User: A phenylalanine on a helix is the only aromatic residue at this site on a DUF2505 domain-containing protein from Algiphilus.

The target is: MKHSMQSRYPASKAVVLRMFADRAFHERKLTHMGIESFEVLEHSAEDGRFRIKVARDVPVNLPGLKKASGSSRVVHTEDWDLEAGTAAISAEPKGMPLEMWCDARIVDDGDDACVVHYDWEIKASVPVVGRKLEKFVASDMESRAADEVKAGCRFLDDYR

The starting nanobody is: QVQLQESGGGLVQAGGSLRLSCAASGTISDVLLTGWYRQAPGKERELVAGIFTNGNTNYADSVKGRFTISRDNAKNTVYLQMNSLKPEDTAVYYCAVVRFDEEDDTGLIVYWGQGTQVTVSS

Modelled complex:
Amino acid sequence: MKHSMQSRYPASKAVVLRMFADRAFHERKLTHMGIESFEVLEHSAEDGRFRIKVARDVPVNLPGLKKASGSSRVVHTEDWDLEAGTAAISAEPKGMPLEMWCDARIVDDGDDACVVHYDWEIKASVPVVGRKLEKFVASDMESRAADEVKAGCRFLDDYR
Amino acid sequence: QVQLQESGGGLVQAGGSLRLSCAASGTISDVLLTGWYRQAPGKERELVAGIFTNGNTNYADSVKGRFTISRDNAKNTVYLQMNSLKPEDTAVYYCAVVRFDEEDDTGLIVYWGQGTQVTVSS
């Protein structure tokens, strides 16, 4: 299933890329969003490329349940070409029959703003209900998008 | 209408083993996963182990390597083999079936069993 999303930031492409290419930003954003359990597995910043791989526990939204640890562990990877302003992103929900990957690009929107375009592909390997799972995941991603942008914006001034 | 019946709970010494069973009566369409949850006194209910309809399994970190979930499709039964039990595993264990809502493609419905007590003494 293909699913496109856009996130607008009130800063230039250059400012937002500096923020995305800072390991401390990724850690602070997770903490601000209330994600208490995470681990940076890989990190590099060389020759105009920034790569980060983070394992994190993401809450599962089931009727009548609060967050359950361990069942929502997601390994998230971003690999940015900082000159191009493009990235390959992947998400691997551990133990779930899902593959998720994304091509991202940042485009200036005037002098003081930019838009990040996310072109996701979501593949569920579950018979009968695979399309429903893909739609559920896409809907869940949409429901979190505004809060994720707000969390990013809380630190944005540090990169101006 | 689906009913879930857990069995196999009880009192066991630390280091011991138990096998929980969950039998489902009736037919459930659009099942995503079947699993085991637990709730200790004064704590929130948490996922212990789940098995997706494709056979993929998922475990809480606190039970990995000690607990094994399995399914017998012919008996419509899901099992939780619990080895190397610790006092911290003491809880009411609930069987659950998670399915998609027929009217809302992104909605989930959870069917719960009544629960079975597991008590691990030190």
């Amino acid at each position: 299933m293909k699913h496109s999303m856009q996130s607008r930031y009130p800063a230039s492409k250059a400012v937002v890329l500096r923020m995305f290419a800072d390991r401390a930003f990724h850690e602070r954003k997770l903490t601000h969003m209330g994600i208490e359990s995470f681990e940076v597995l890989e990190h590099s910043a060389e020759d105009g490329r920034f790569r980060i791989k983070v394992a994190r526990d993401v809450p599962v939204n089931l009727p009548g349940l609060k967050k359950a640890s361990g069942s929502s562990r997601v390994v998230h990877t971003e690999d940015w070409d900082l000159e191009a302003g493009t990235a390959a992103i992947s998400a691997e929900p551990k133990g779930m029959p899902l593959e998720m990957w994304c091509d991202a690009r940042i485009v200036d929107d005037g002098d003081d703003a930019c838009v990040v375009h996310y072109d996701w592909e979501i593949k569920a390997s579950v018979p009968v209900v695979g399309r429903k799972l893909e739609k559920f995941v896409a809907s869940d991603m949409e429901s979190r998008a505004a809060d994720e942008v707000k969390a990013g914006c809380r630190f944005l001034d540090d990169y101006r | 209408q689906v009913q879930l019946q857990e069995s196999g709970g009880g009192l066991v010494q630390a280091g011991g083993s138990l096998r929980l069973s969950c039998a489902a009566s009736g037919t459930i369409s659009d099942v995503l996963l079947t699993g085991w949850y637990r709730q200790a006194p004064g704590k929130e209910r948490e996922l212990v182990a789940g098995i997706f309809t494709n056979g993929n399994t998922n475990y809480a970190d606190s039970v990995k390597g000690r607990f094994t979930i399995s399914r017998d499709n012919a008996k419509n039964t899901v099992y939780l083999q619990m080895n190397s039990l610790k006092p911290e595993d003491t809880a009411v264990y609930y069987c659950a079936v998670v399915r998609f809502d027929e009217e809302d493609d992104t909605g989930l419905i959870v069917y719960w069993g009544q629960g079975t007590q597991v008590t691990v003494s030190s």

How do they meet?

Model: The structures are modeled, so read every effect on binding as a prediction, not a measurement. Numbering runs sequentially along each chain.

That phenylalanine, target F136, meets F100, T106 and L108 of the binder's CDR3 loop. CDR2 lies against target G95, M96 and P97, CDR1 reaches target V129, K132 and L133, and the framework covers target L62 and L65.

User: What does the binder mutation N56→M do?

Model: It is predicted to strengthen binding. In CDR2, asparagine only grazes target G95, M96 and P97, whereas methionine settles against them, probably because a longer, nonpolar chain suits that loop. This design becomes the parent, the base for further mutations.

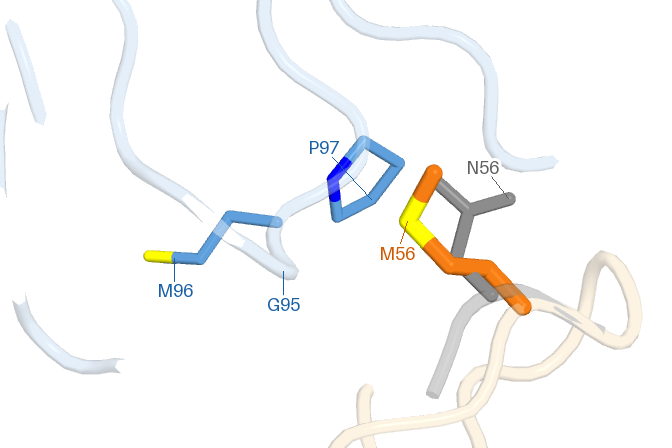
N56→M is shown with the old side chain gray, the new one orange, and target G95, M96 and P97 blue. In every panel, a dashed line is a polar contact in that particular model; the text counts only contacts that most of the models share.

User: And N58→T/F100→Y?

Model: Binding is predicted to weaken sharply, so the parent stays. There, binder N58 hydrogen-bonds to the target's G95 backbone, and binder F100 nestles among target V129, K132, L133 and F136. The variant has no reliable pose. Burying tyrosine's hydroxyl may be costly, but neither mutation is isolated.

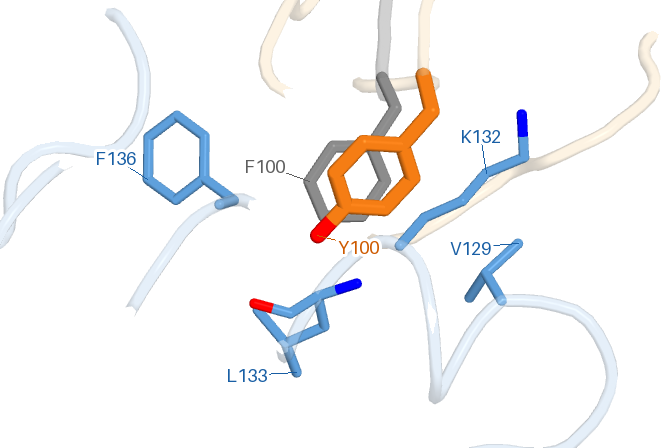
F100→Y appears beside target V129, K132, L133 and F136.

User: What about L32→V/F52→Q/F100→L/L108→I?

Model: This variant is far less likely to bind, by the model, and is dropped. The original side chains all make hydrophobic contacts, including with target M96, L133 and F136. Shrinking, reshaping or polarizing them may loosen the fit, though no dependable pose shows how.

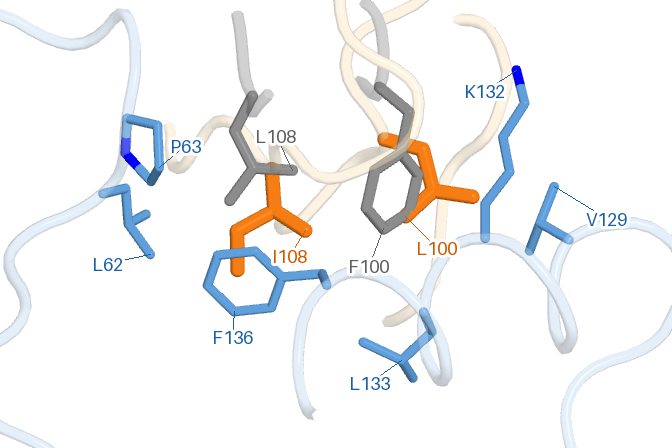
F100→L/L108→I is drawn with target L62, P63, L133 and F136.

User: How does N54→L fare?

Model: It is predicted to weaken binding greatly and is discarded. N54, in CDR2, hydrogen-bonds to the target's S125 backbone and rests on target V126. Leucine's side chain cannot make that bond, which may be why its placement becomes uncertain.

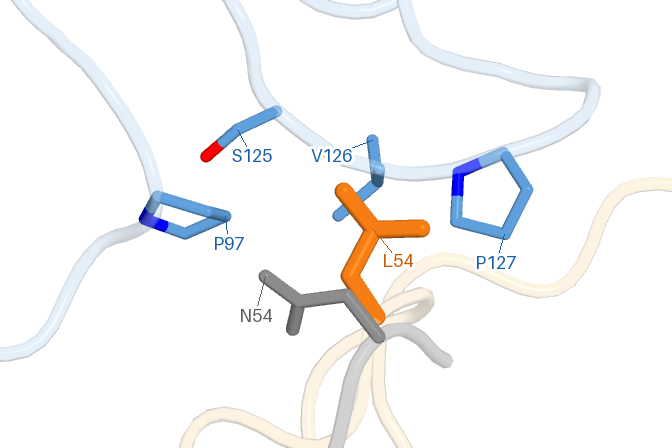
N54→L is overlaid on the parent's pose near target S125, V126 and P127.

User: What comes of N58→D/F100→W?

Model: The model makes binding much less likely, and the parent stands. No trustworthy pose emerges. Aspartate would put a charge by the target's G95 backbone, and tryptophan might crowd target L133 and F136; either could be responsible.

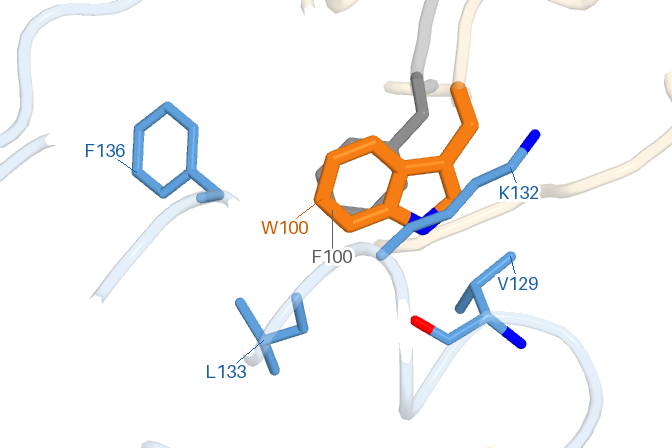
F100→W is laid onto the parent's pose among target V129, K132, L133 and F136.

User: And F100→Y/T106→D?

Model: Much weaker binding is predicted, so neither is kept. Binder T106 normally leans on target K135, F136 and S139. Both mutations add polarity around that target phenylalanine, a plausible penalty, but the variant cannot be placed with confidence.

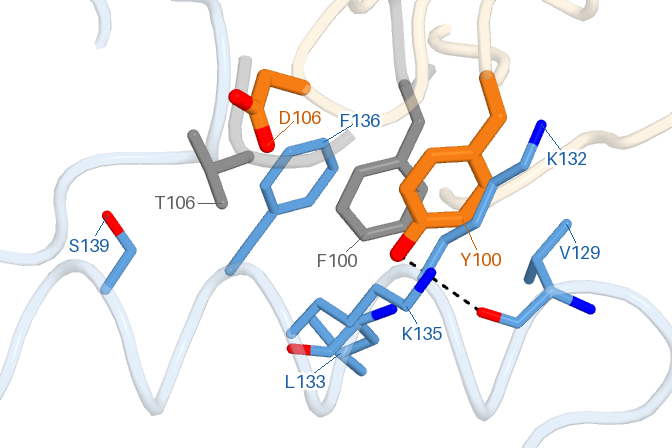
F100→Y/T106→D is shown with target L133, K135, F136 and S139.

User: What does D101→S/V110→I change?

Model: Predicted binding stays about the same, and the parent is retained. In CDR3, serine skims target K132 just as aspartate does. Isoleucine sits closer against target P63 than valine, without evident benefit in this step.

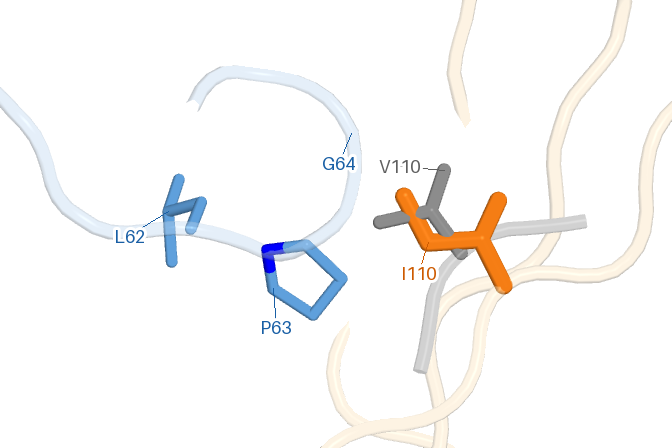
V110→I appears beside target L62, P63 and G64.

User: How about L33→F/F52→W?

Model: The pair is predicted to strengthen binding and gives the new parent. In CDR1, L33 has no lasting partner, while F33 reaches target L65. In CDR2, W52 keeps the contacts with target M96 and P97, adds target L62 and L65, and hydrogen-bonds to the target's G95 backbone. Tryptophan offers a ring NH that phenylalanine lacks, though both mutations may contribute.

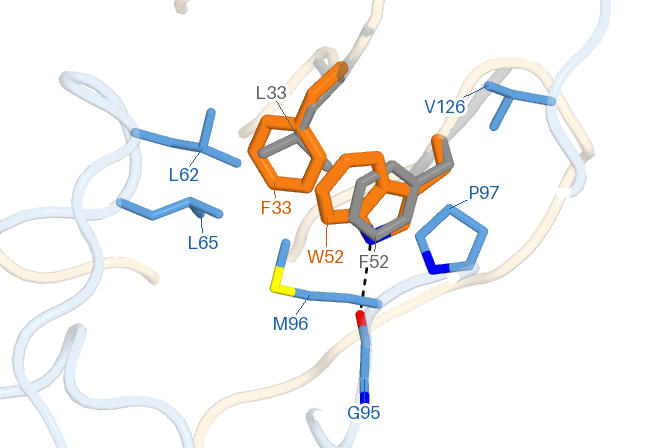
L33→F/F52→W is drawn with target L62, L65, G95, M96 and P97.

User: What happens with W52→F/M56→F/N58→S/D105→A?

Model: By the model, binding is far less likely, so the parent holds. Binder positions 52 and 58 lose their hydrogen bonds to target G95, and alanine removes the salt bridge to target K135. All three mutated CDR2 residues still touch their target loop, suggesting that packing alone cannot replace those polar links.

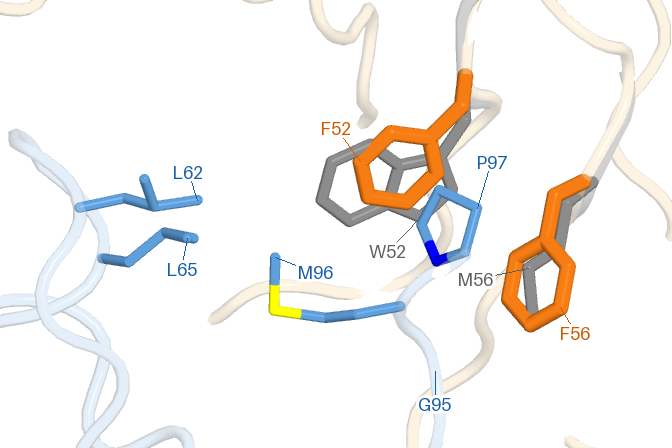
W52→F/M56→F is shown against target G95, M96 and P97.

User: And L32→D alone?

Model: A large loss of binding is predicted, and leucine stays. This CDR1 residue rests against target L133, while the aspartate variant finds no convincing pose. A charge is probably ill suited to that hydrophobic patch.

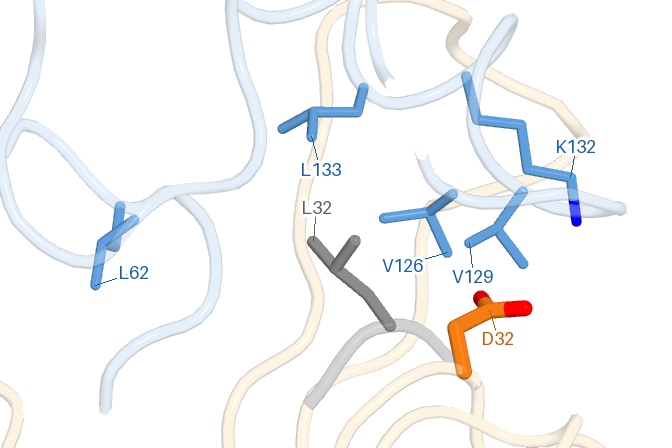
L32→D appears near target V126, V129 and L133.

User: What does D30→N/V98→I/I109→Y/V110→I do?

Model: This design is more likely to bind, by the model, and becomes the parent. In CDR3, V98 only brushes target G64, whereas the larger I98 contacts target P63 and L65. Binder Y109 gains a faint touch on target P63, and binder I110 keeps valine's contact there. Binder N30 stays on target V129 but gives up the salt bridge to target K132, which binder D105 picks up. Fuller packing may explain the gain, but no mutation earns sole credit.

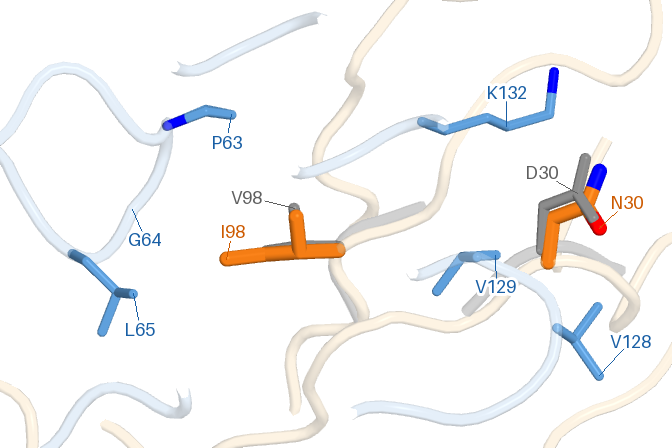
D30→N/V98→I is drawn with target P63, L65, V129 and K132.

User: How does W52→F/T106→V compare?

Model: It is predicted to weaken binding and is set aside. Valine keeps threonine's contacts with target K135 and F136. Phenylalanine keeps tryptophan's packing but loses the hydrogen bond to target G95, a likely cause, although binder D105 also packs less against target K135.

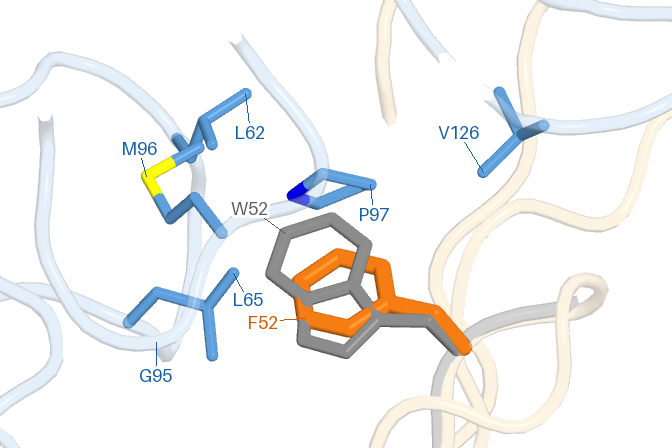
W52→F is shown beside target L65, G95, M96 and P97.

User: And M56→N/L108→M?

Model: The model makes this one less likely to bind, leaving the parent in place. Binder N56 withdraws from target G95 and M96 and hardly reaches P97. Binder M108 retains leucine's partners, target L62, P63 and F136. Undoing the first step plausibly explains the loss, though M108 may contribute.

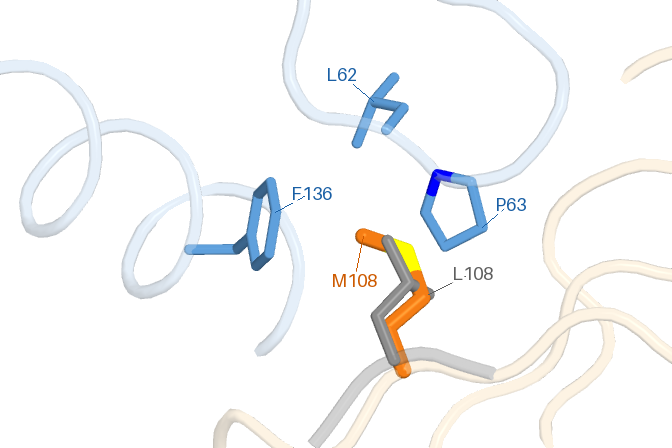
L108→M appears with target L62, P63 and F136.

User: What about N58→L/L108→F?

Model: Weaker binding is predicted, so neither carries forward. Binder L58 touches target G95 without asparagine's hydrogen bond. Binder F108 leaves target L62 and F136 for V129 and K132, and the pose shifts, perhaps because the ring fits poorly in leucine's space.

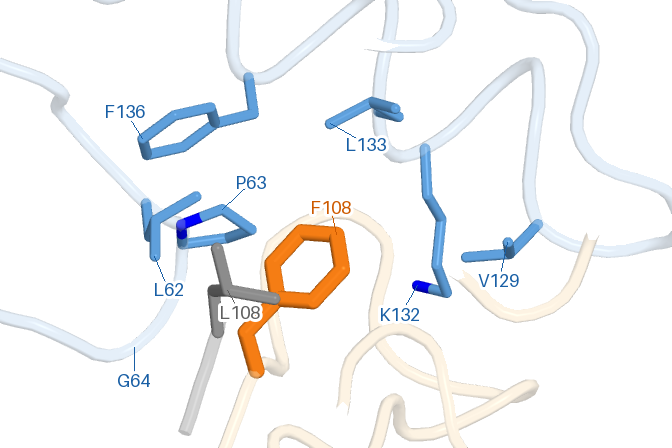
L108→F is drawn among target L62, P63, V129, K132 and F136.

User: And F33→R/W52→F/E102→D/Y109→T?

Model: These mutations are predicted to weaken binding, and the parent remains. Arginine abandons target L65, phenylalanine forfeits the bond to target G95, and threonine loses a light touch on target P63. Binder position 102 stays marginal either way. Binder I98 also loses its packing, so the damage seems spread out.

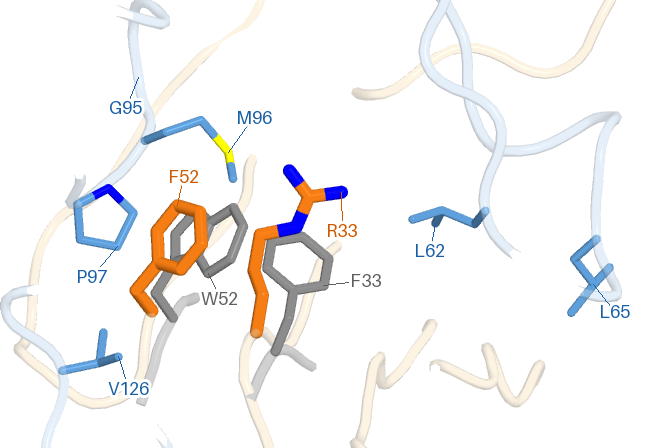
F33→R/W52→F is shown with target L65, G95, M96 and P97.

User: Which design comes out best, and what does this target want?

Model: The best carries D30→N/L33→F/F52→W/N56→M/V98→I/I109→Y/V110→I. By the model, it is far more likely to bind than the start, and its interface is confidently predicted.

Its sequence is: QVQLQESGGGLVQAGGSLRLSCAASGTISNVLFTGWYRQAPGKERELVAGIWTNGMTNYADSVKGRFTISRDNAKNTVYLQMNSLKPEDTAVYYCAVIRFDEEDDTGLYIYWGQGTQVTVSS

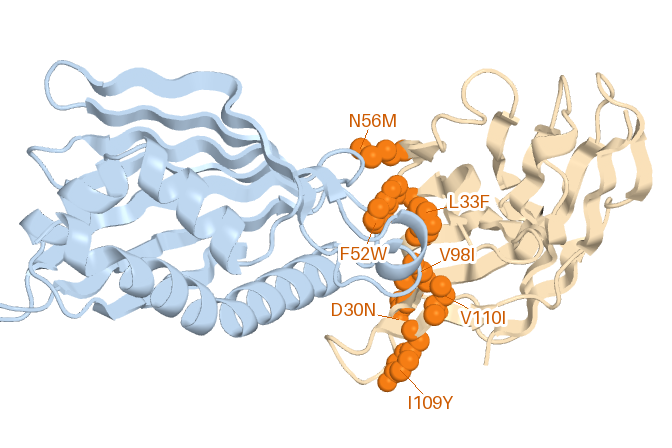
The whole complex shows the target pale blue and the binder pale orange, with side chains that differ from the start as orange spheres.

The predictions favor hydrophobic packing secured by hydrogen bonds to the target's backbone. The target loop from G95 to P97 suits binder M56 for packing, N58 for hydrogen bonding and W52 for both, while binder N54 bonds to target S125. The target stretch from L62 to L65 suits the binder's nonpolar F33, I98 and L108. The helix bearing target F136 favors binder L32, F100 and T106, with the acidic D105 facing its lysines.

The clearest things to avoid are aspartate at binder position 32 and leucine at 54, each predicted to be very harmful alone. The predictions also favor keeping binder W52, N58, F100 and L108, though the evidence for those comes only from combined mutations.